User: The target is a NUDIX domain-containing protein from Paenibacillus polymyxa, possibly just one domain of it. Where does this 83-residue minibinder sit?

Target: MSFFTEEEMYLEPNAALIFAYYDAQLIFTHHRRRGWELPGGKREFGESILQTAIRELYEETGGEAERIEPIAQYVGYENDKVNFVKTVFIAMVAKIGKPINNNETDYIKLVYDPPTANEILENDEFSILLKDRVYELALNLCKDHRYSQIKKSERRGPYSAFKNK

Starting binder: MRFSDELTVQDLRAIIRRFRRVARRHGHPGAQELLERLRRYMEEGNREEIKAVIRELIEVADNSGYPVFRPVLRVLLRRLEDE

Structure prediction before any mutation:
Amino acid sequence: MSFFTEEEMYLEPNAALIFAYYDAQLIFTHHRRRGWELPGGKREFGESILQTAIRELYEETGGEAERIEPIAQYVGYENDKVNFVKTVFIAMVAKIGKPINNNETDYIKLVYDPPTANEILENDEFSILLKDRVYELALNLCKDHRYSQIKKSERRGPYSAFKNK
Amino acid sequence: MRFSDELTVQDLRAIIRRFRRVARRHGHPGAQELLERLRRYMEEGNREEIKAVIRELIEVADNSGYPVFRPVLRVLLRRLEDE
Repeated sequence: MSFFTEEEMYLEPNAALIFAYYDAQLIFTHHRRRGWELPGGKREFGESILQTAIRELYEETGGEAERIEPIAQYVGYENDKVNFVKTVFIAMVAKIGKPINNNETDYIKLVYDPPTANEILENDEFSILLKDRVYELALNLCKDHRYSQIKKSERRGPYSAFKNK
Repeated sequence: MRFSDELTVQDLRAIIRRFRRVARRHGHPGAQELLERLRRYMEEGNREEIKAVIRELIEVADNSGYPVFRPVLRVLLRRLEDE
């Protein structure tokens, strides 16, 4: 596995993984077969990777990105050859509507204190796709990023009385 | 880390192609007219008209048969507005 934070190192991506935050809470999606994971998926023909990220987030969680940007890229291997090149995004979600595609995913959850990599490894409810170094490396980048810290209700002027509970 | 926040012409061209294909399949001639205007404004580099047409497309996106276009268009519009 190769993990890059510098854009100059990036390869042509064919998949996206999204660390999406709503009201400073990380959005997890439940895959019917794999368990809890983060939104993501393969690029469709004719999409940019940005469009892939926005689409997968919306389809799997109903989350509508307000701001979204890449933070890293990683290469996954299967049988000693490149299986995917995945761009990792951080997204600030404006609202959560109804998911479009429910064939593969069924629930979401919002997590204020995301589990550690070790907690994920020790919990069979989490997808095998989160049980590598990428979750920990990317989560560390997200912790210092503005999109993970903004509480929507707290940004309204005279209406800033809304609080995270 | 540095990823460009700039809207790329390729992102807009990709959304135009996909939206046009879906709109043709679902019979939305109003959306096709807007997409042709967007293509033309992009060739001219007319930034304010590009933003205006994107706002119109957002209003009709849910009727396109592929509501994913709405969040994509909103991200692209916001990037244009942030400049």

Expert: Its first and fourth helices lie against a target helix spanning Leu50 to Glu59, the strand from Glu64 to Ile68, and a nearby loop. All structures here are computed, and so is every verdict on whether a mutation helps binding.

User: What does Phe3→Leu + Ala14→Leu, in the binder's first helix, do?

Expert: This candidate ranks better and becomes the working design. Ala14 only grazes target Gly46 and Gln51, whereas leucine packs against Glu47 and Ser48. Position 3 gives up its contact with target Pro70. The longer reach at 14 plausibly helps, though the two mutations aren't separated.

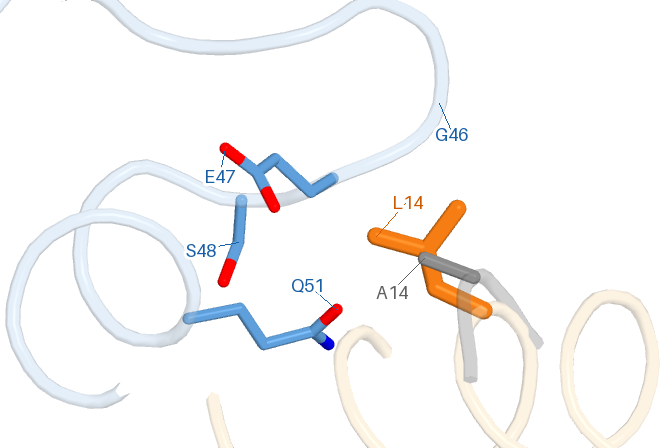
Ala14→Leu near target Gly46, Glu47, Ser48 and Gln51, with the old side chain gray, the new one orange and target residues blue. Throughout, dashed lines are the polar contacts of just the one model drawn; the text goes by what most predictions agree on, which may be fewer bonds.

User: And Val72→Ile, in the fourth helix?

Expert: It ranks higher and is carried forward. In the working design, valine packs only on target Ile54, while isoleucine also reaches Gln51. The extra carbon probably fills the space between the helices more snugly.

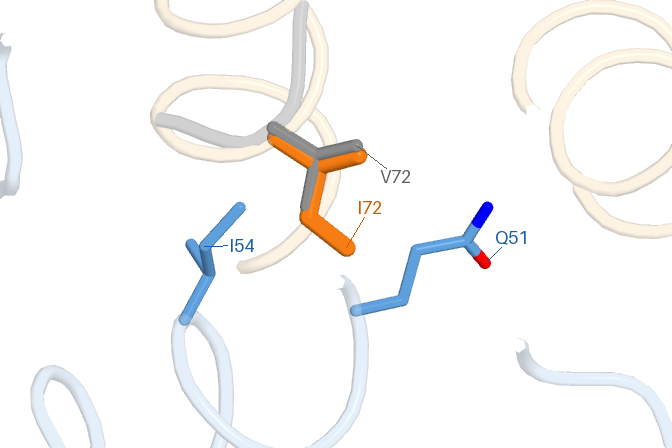
Val72→Ile beside target Gln51 and Ile54.

User: What about Val68→Asn + Pro71→Phe?

Expert: That ranks far worse. Binder Val68 normally rests on target Arg55 and Tyr58, and Pro71 on Ile54, Tyr58 and Glu64. The candidate has no reliable predicted placement, so its contacts can't be read. A polar amide or a bulky ring may disrupt this close fit.

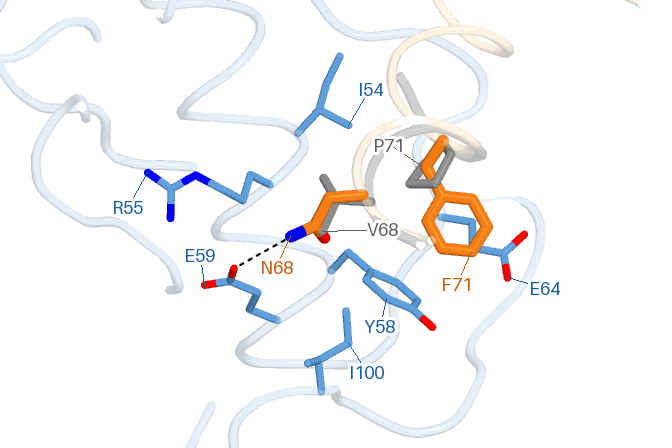
Val68→Asn + Pro71→Phe near target Ile54, Arg55, Tyr58 and Glu64.

User: How does Asp11→Tyr + Leu76→Val fare?

Expert: By the model, it is far less likely to bind. Binder Asp11 hydrogen-bonds to target Ser48 and Gln51, while Leu76 just brushes Leu50. Again the docking is uncertain. Tyrosine may be too large for that polar spot, but valine could share the blame.

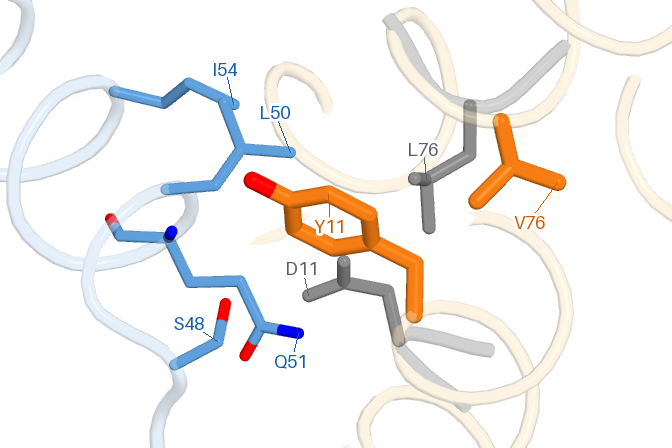
Asp11→Tyr + Leu76→Val, overlaid on the earlier design's pose, near target Ser48, Leu50 and Gln51.

User: Arg74→Tyr?

Expert: The ranking holds about level, and the working design stays. Arginine's salt bridge to target Glu64 gives way to tyrosine packing on Glu66, and binder Pro71 and Arg78 each lose a contact. That bridge seems replaceable.

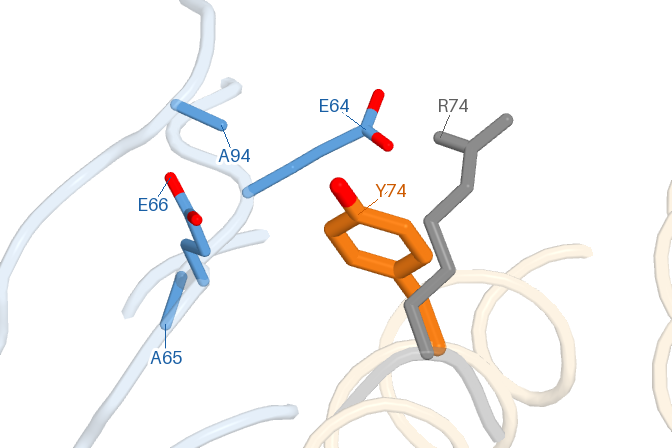
Arg74→Tyr beside target Glu64, Ala65 and Glu66.

User: What happens with Val68→Phe?

Expert: It ranks lower. Valine packs against target Arg55 and Tyr58, but phenylalanine merely skims Tyr58. The ring apparently can't settle where the compact side chain does, so a larger hydrophobic group gives less contact.

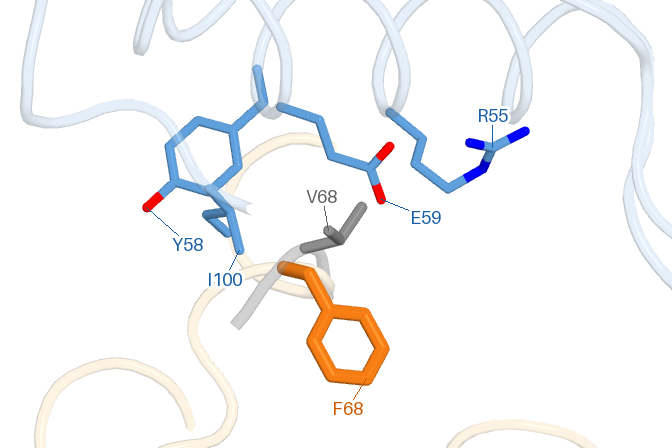
Val68→Phe near target Arg55, Tyr58 and Glu59.

User: And Asp11→Ser + Leu76→Ile?

Expert: It ranks about the same and isn't kept. Serine retains the hydrogen bond to target Ser48 but loses those to Gln51, and Ile76 makes no steady contact. Binder Leu7 now packs on target Leu50 and Pro70, and binder Gln10 on Ser48, perhaps compensating.

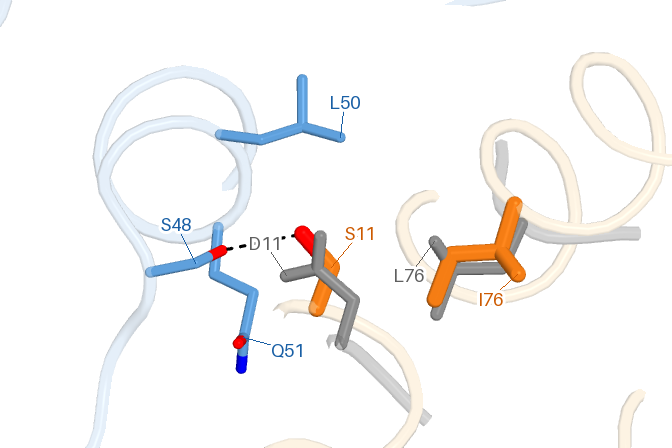
Asp11→Ser + Leu76→Ile near target Ser48, Leu50 and Gln51.

User: What of Pro71→Val + Arg79→Lys?

Expert: This pair ranks worse. Valine keeps proline's contacts with target Ile54 and Glu64 but misses Tyr58. Lysine preserves arginine's hydrogen bond to the target Ile68 backbone but leaves Leu50. Binder Asp11 also lets go of Gln51. Together these losses may outweigh new loop contacts from binder Arg18.

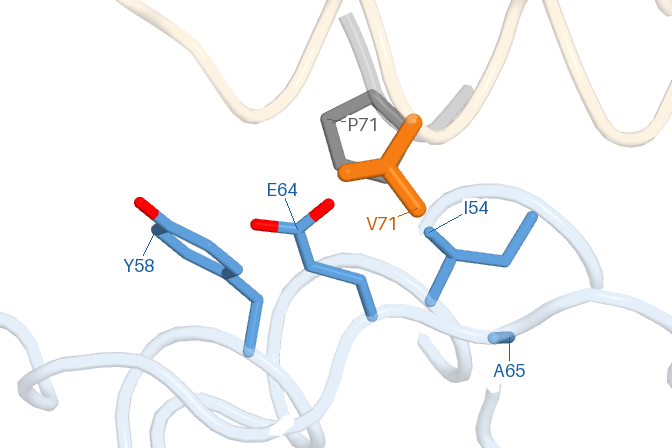
Pro71→Val among target Ile54, Tyr58, Glu64 and Ala65.

User: How about Leu14→Ser?

Expert: Binding is less likely, by the model. Serine trades leucine's packing on target Glu47 and Ser48 for hydrogen bonds to Gln51 and the Gly46 backbone. Such bonds compete with water, so they probably can't repay the lost packing.

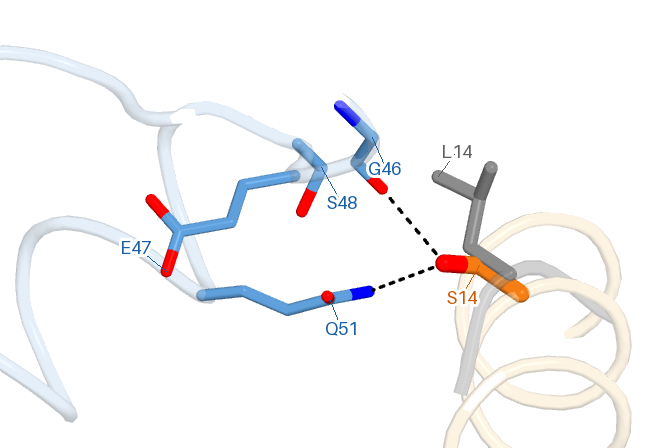
Leu14→Ser near target Gly46, Glu47, Ser48 and Gln51.

User: Leu14→Phe + Arg74→Ala?

Expert: The candidate ranks far lower. Phenylalanine keeps target Ser48 but loses Glu47. Alanine drops the salt bridge to Glu64, which binder Pro71 also stops touching. Tyrosine at 74 is tolerated without that bridge, so the cause may be the ring at 14, the loss of bulk at 74, or both.

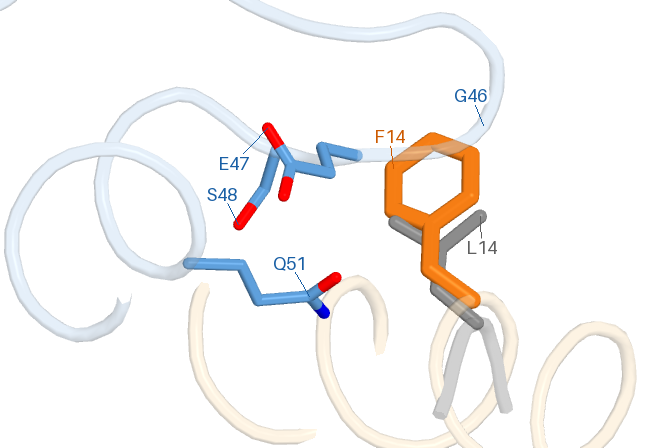
Leu14→Phe near target Gly46, Glu47, Ser48 and Gln51.

User: What comes of Asp11→Glu + Arg78→Val?

Expert: It ranks better, making it the new working design. Glutamate keeps the hydrogen bonds to target Ser48 and Gln51 and adds packing on Leu50, which binder Arg79 stops touching. Valine gives up arginine's salt bridge to target Glu66, but still packs on Arg67 without placing a positive charge beside it. Either mutation could be responsible.

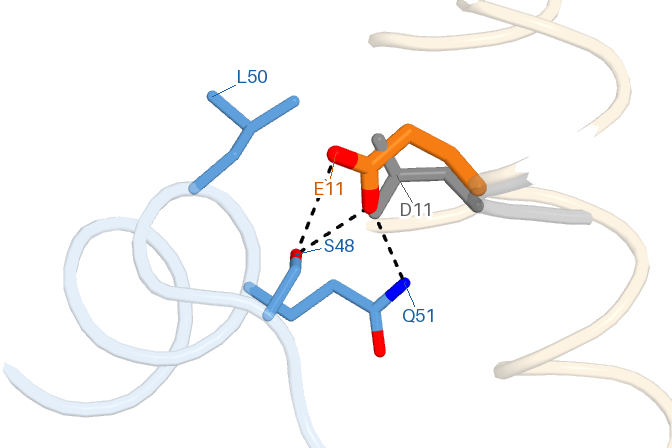
Asp11→Glu beside target Ser48, Leu50 and Gln51.

User: And Pro71→Leu + Asp82→Glu, the latter in the binder's tail?

Expert: The ranking hardly moves, so neither is adopted. Leucine holds target Tyr58 and Glu64 but loses Ile54. Binder Pro67 takes up contact with Tyr58 as Val68 and Arg70 release it. Glutamate preserves the salt bridge to target Arg67, suggesting either acid can reach.

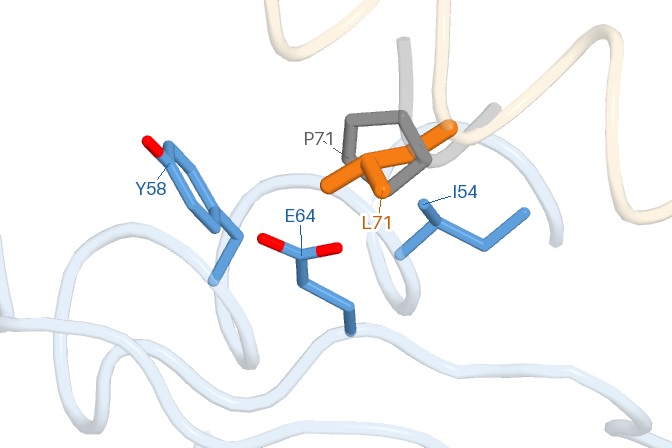
Pro71→Leu near target Ile54, Tyr58 and Glu64.

User: What about Glu11→Asp + Ile72→Val?

Expert: Restoring these starting residues ranks worse. Aspartate keeps the hydrogen bonds but loses target Leu50. Valine here touches Gln51 and Ile54 just as isoleucine does, so the contacts don't reveal any cost at 72. The result is consistent with the longer side chains fitting more fully.

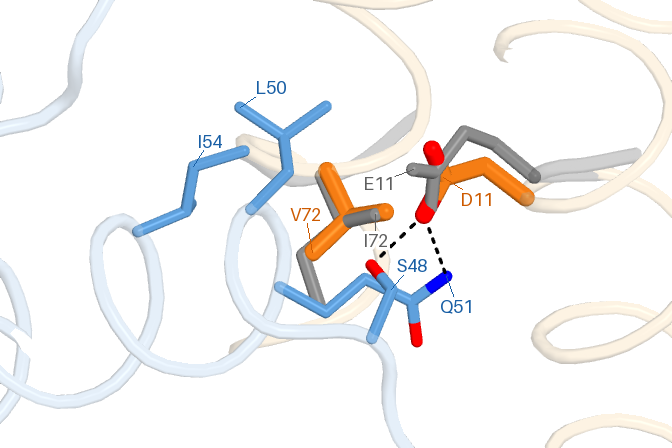
Glu11→Asp + Ile72→Val near target Ser48, Leu50, Gln51 and Ile54.

User: Leu14→Thr + Val75→Asn?

Expert: The model finds it less likely to bind. Packing at 14 shifts from target Ser48 to Gln51. Asparagine keeps target Ile54 but swaps valine's packing on Ala65 and Ile68 for hydrogen bonds to the Ala65 and Glu66 backbone. Both mutations add polarity where nonpolar contact may matter more.

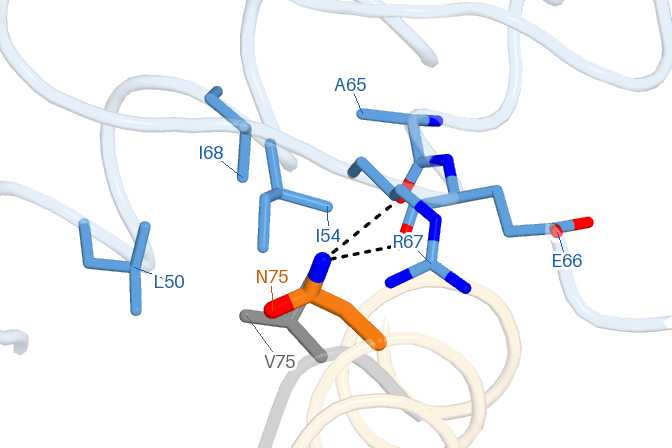
Val75→Asn near target Ile54, Ala65, Glu66 and Ile68.

User: How does Val68→Thr + Arg79→Gln do?

Expert: It ranks roughly level, leaving the working design unchanged. Threonine, shaped much like valine, keeps target Arg55 and Tyr58 and adds Glu59. Glutamine loses the hydrogen bond to the target Ile68 backbone and only grazes Leu50. Shape seems to matter at 68, though opposing effects could be cancelling.

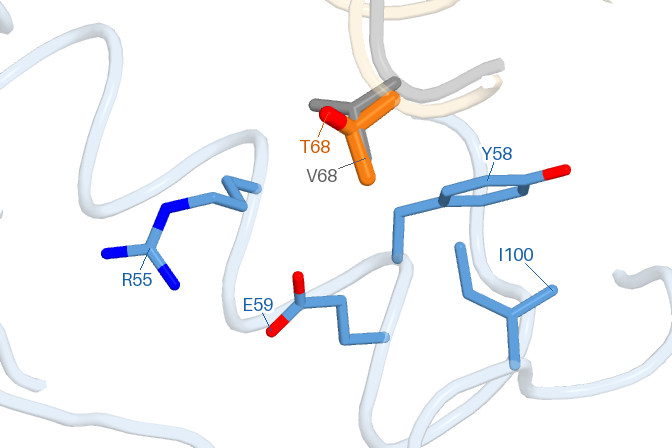
Val68→Thr beside target Arg55, Tyr58 and Glu59.

User: And Glu11→Asp + Leu14→Val?

Expert: This one ranks lower. Aspartate again loses target Leu50, and valine packs on Gln51 where leucine packs on Ser48. Valine is nonpolar too, so reach may be the issue, although the shorter acid could also account for the drop.

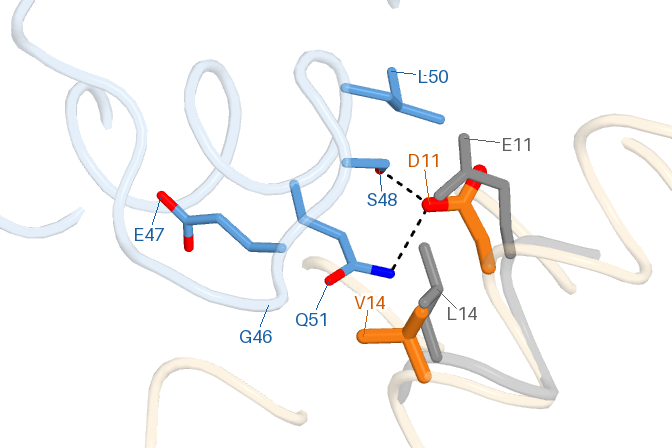
Glu11→Asp + Leu14→Val near target Ser48, Leu50 and Gln51.

User: What does Arg70→Lys + Asp82→Trp do?

Expert: It ranks about the same and is set aside. Lysine keeps the salt bridge to target Glu64 but not arginine's hydrogen bond to Tyr58. Tryptophan loses the salt bridge to target Arg67 and scarcely touches it. Neither lost interaction appears essential.

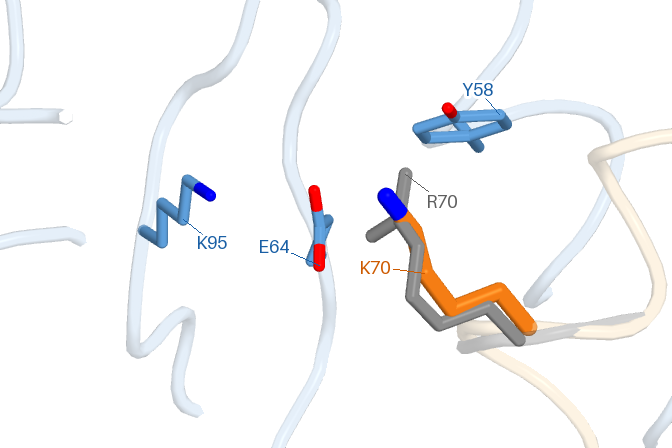
Arg70→Lys near target Tyr58, Glu64 and Lys95.

User: Which design is best overall?

Expert: The one carrying Phe3→Leu + Asp11→Glu + Ala14→Leu + Val72→Ile + Arg78→Val. It ranks far better than the start, and its interface is predicted with confidence.

Final binder: MRLSDELTVQELRLIIRRFRRVARRHGHPGAQELLERLRRYMEEGNREEIKAVIRELIEVADNSGYPVFRPILRVLLVRLEDE

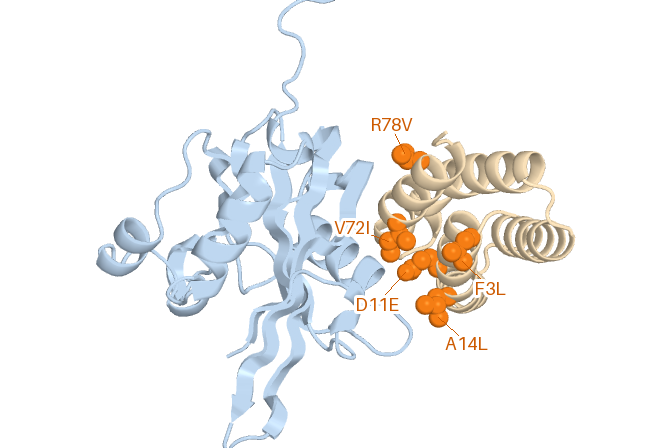
The final complex, target pale blue and binder pale orange, with side chains that differ from the start as orange spheres.

User: So what does this target want from a binder?

Expert: The predictions favor closely fitted packing from the binder's fourth helix: compact valine or threonine at 68 against target Arg55 and Tyr58, proline or perhaps leucine at 71, isoleucine at 72 over Gln51 and Ile54, and valine at 75 against Ile54, Ala65 and Ile68. On the first helix, they favor leucine at 14 against target Ser48, and glutamate at 11 to hydrogen-bond with Ser48 and Gln51 while reaching Leu50.

Around this, binder Arg18 pairs with target Glu47, and a positive residue at 70 with Glu64. Uncharged valine suits 78, beside target Arg67, while 74, 79 and 82 seem more forgiving.

The clearest things to avoid are phenylalanine at 68 and serine at 14, where new hydrogen bonds don't appear to replace packing. Aromatic rings at 11, 14 or 71 and asparagine at 68 or 75 also look unfavorable, though each appears only alongside another mutation.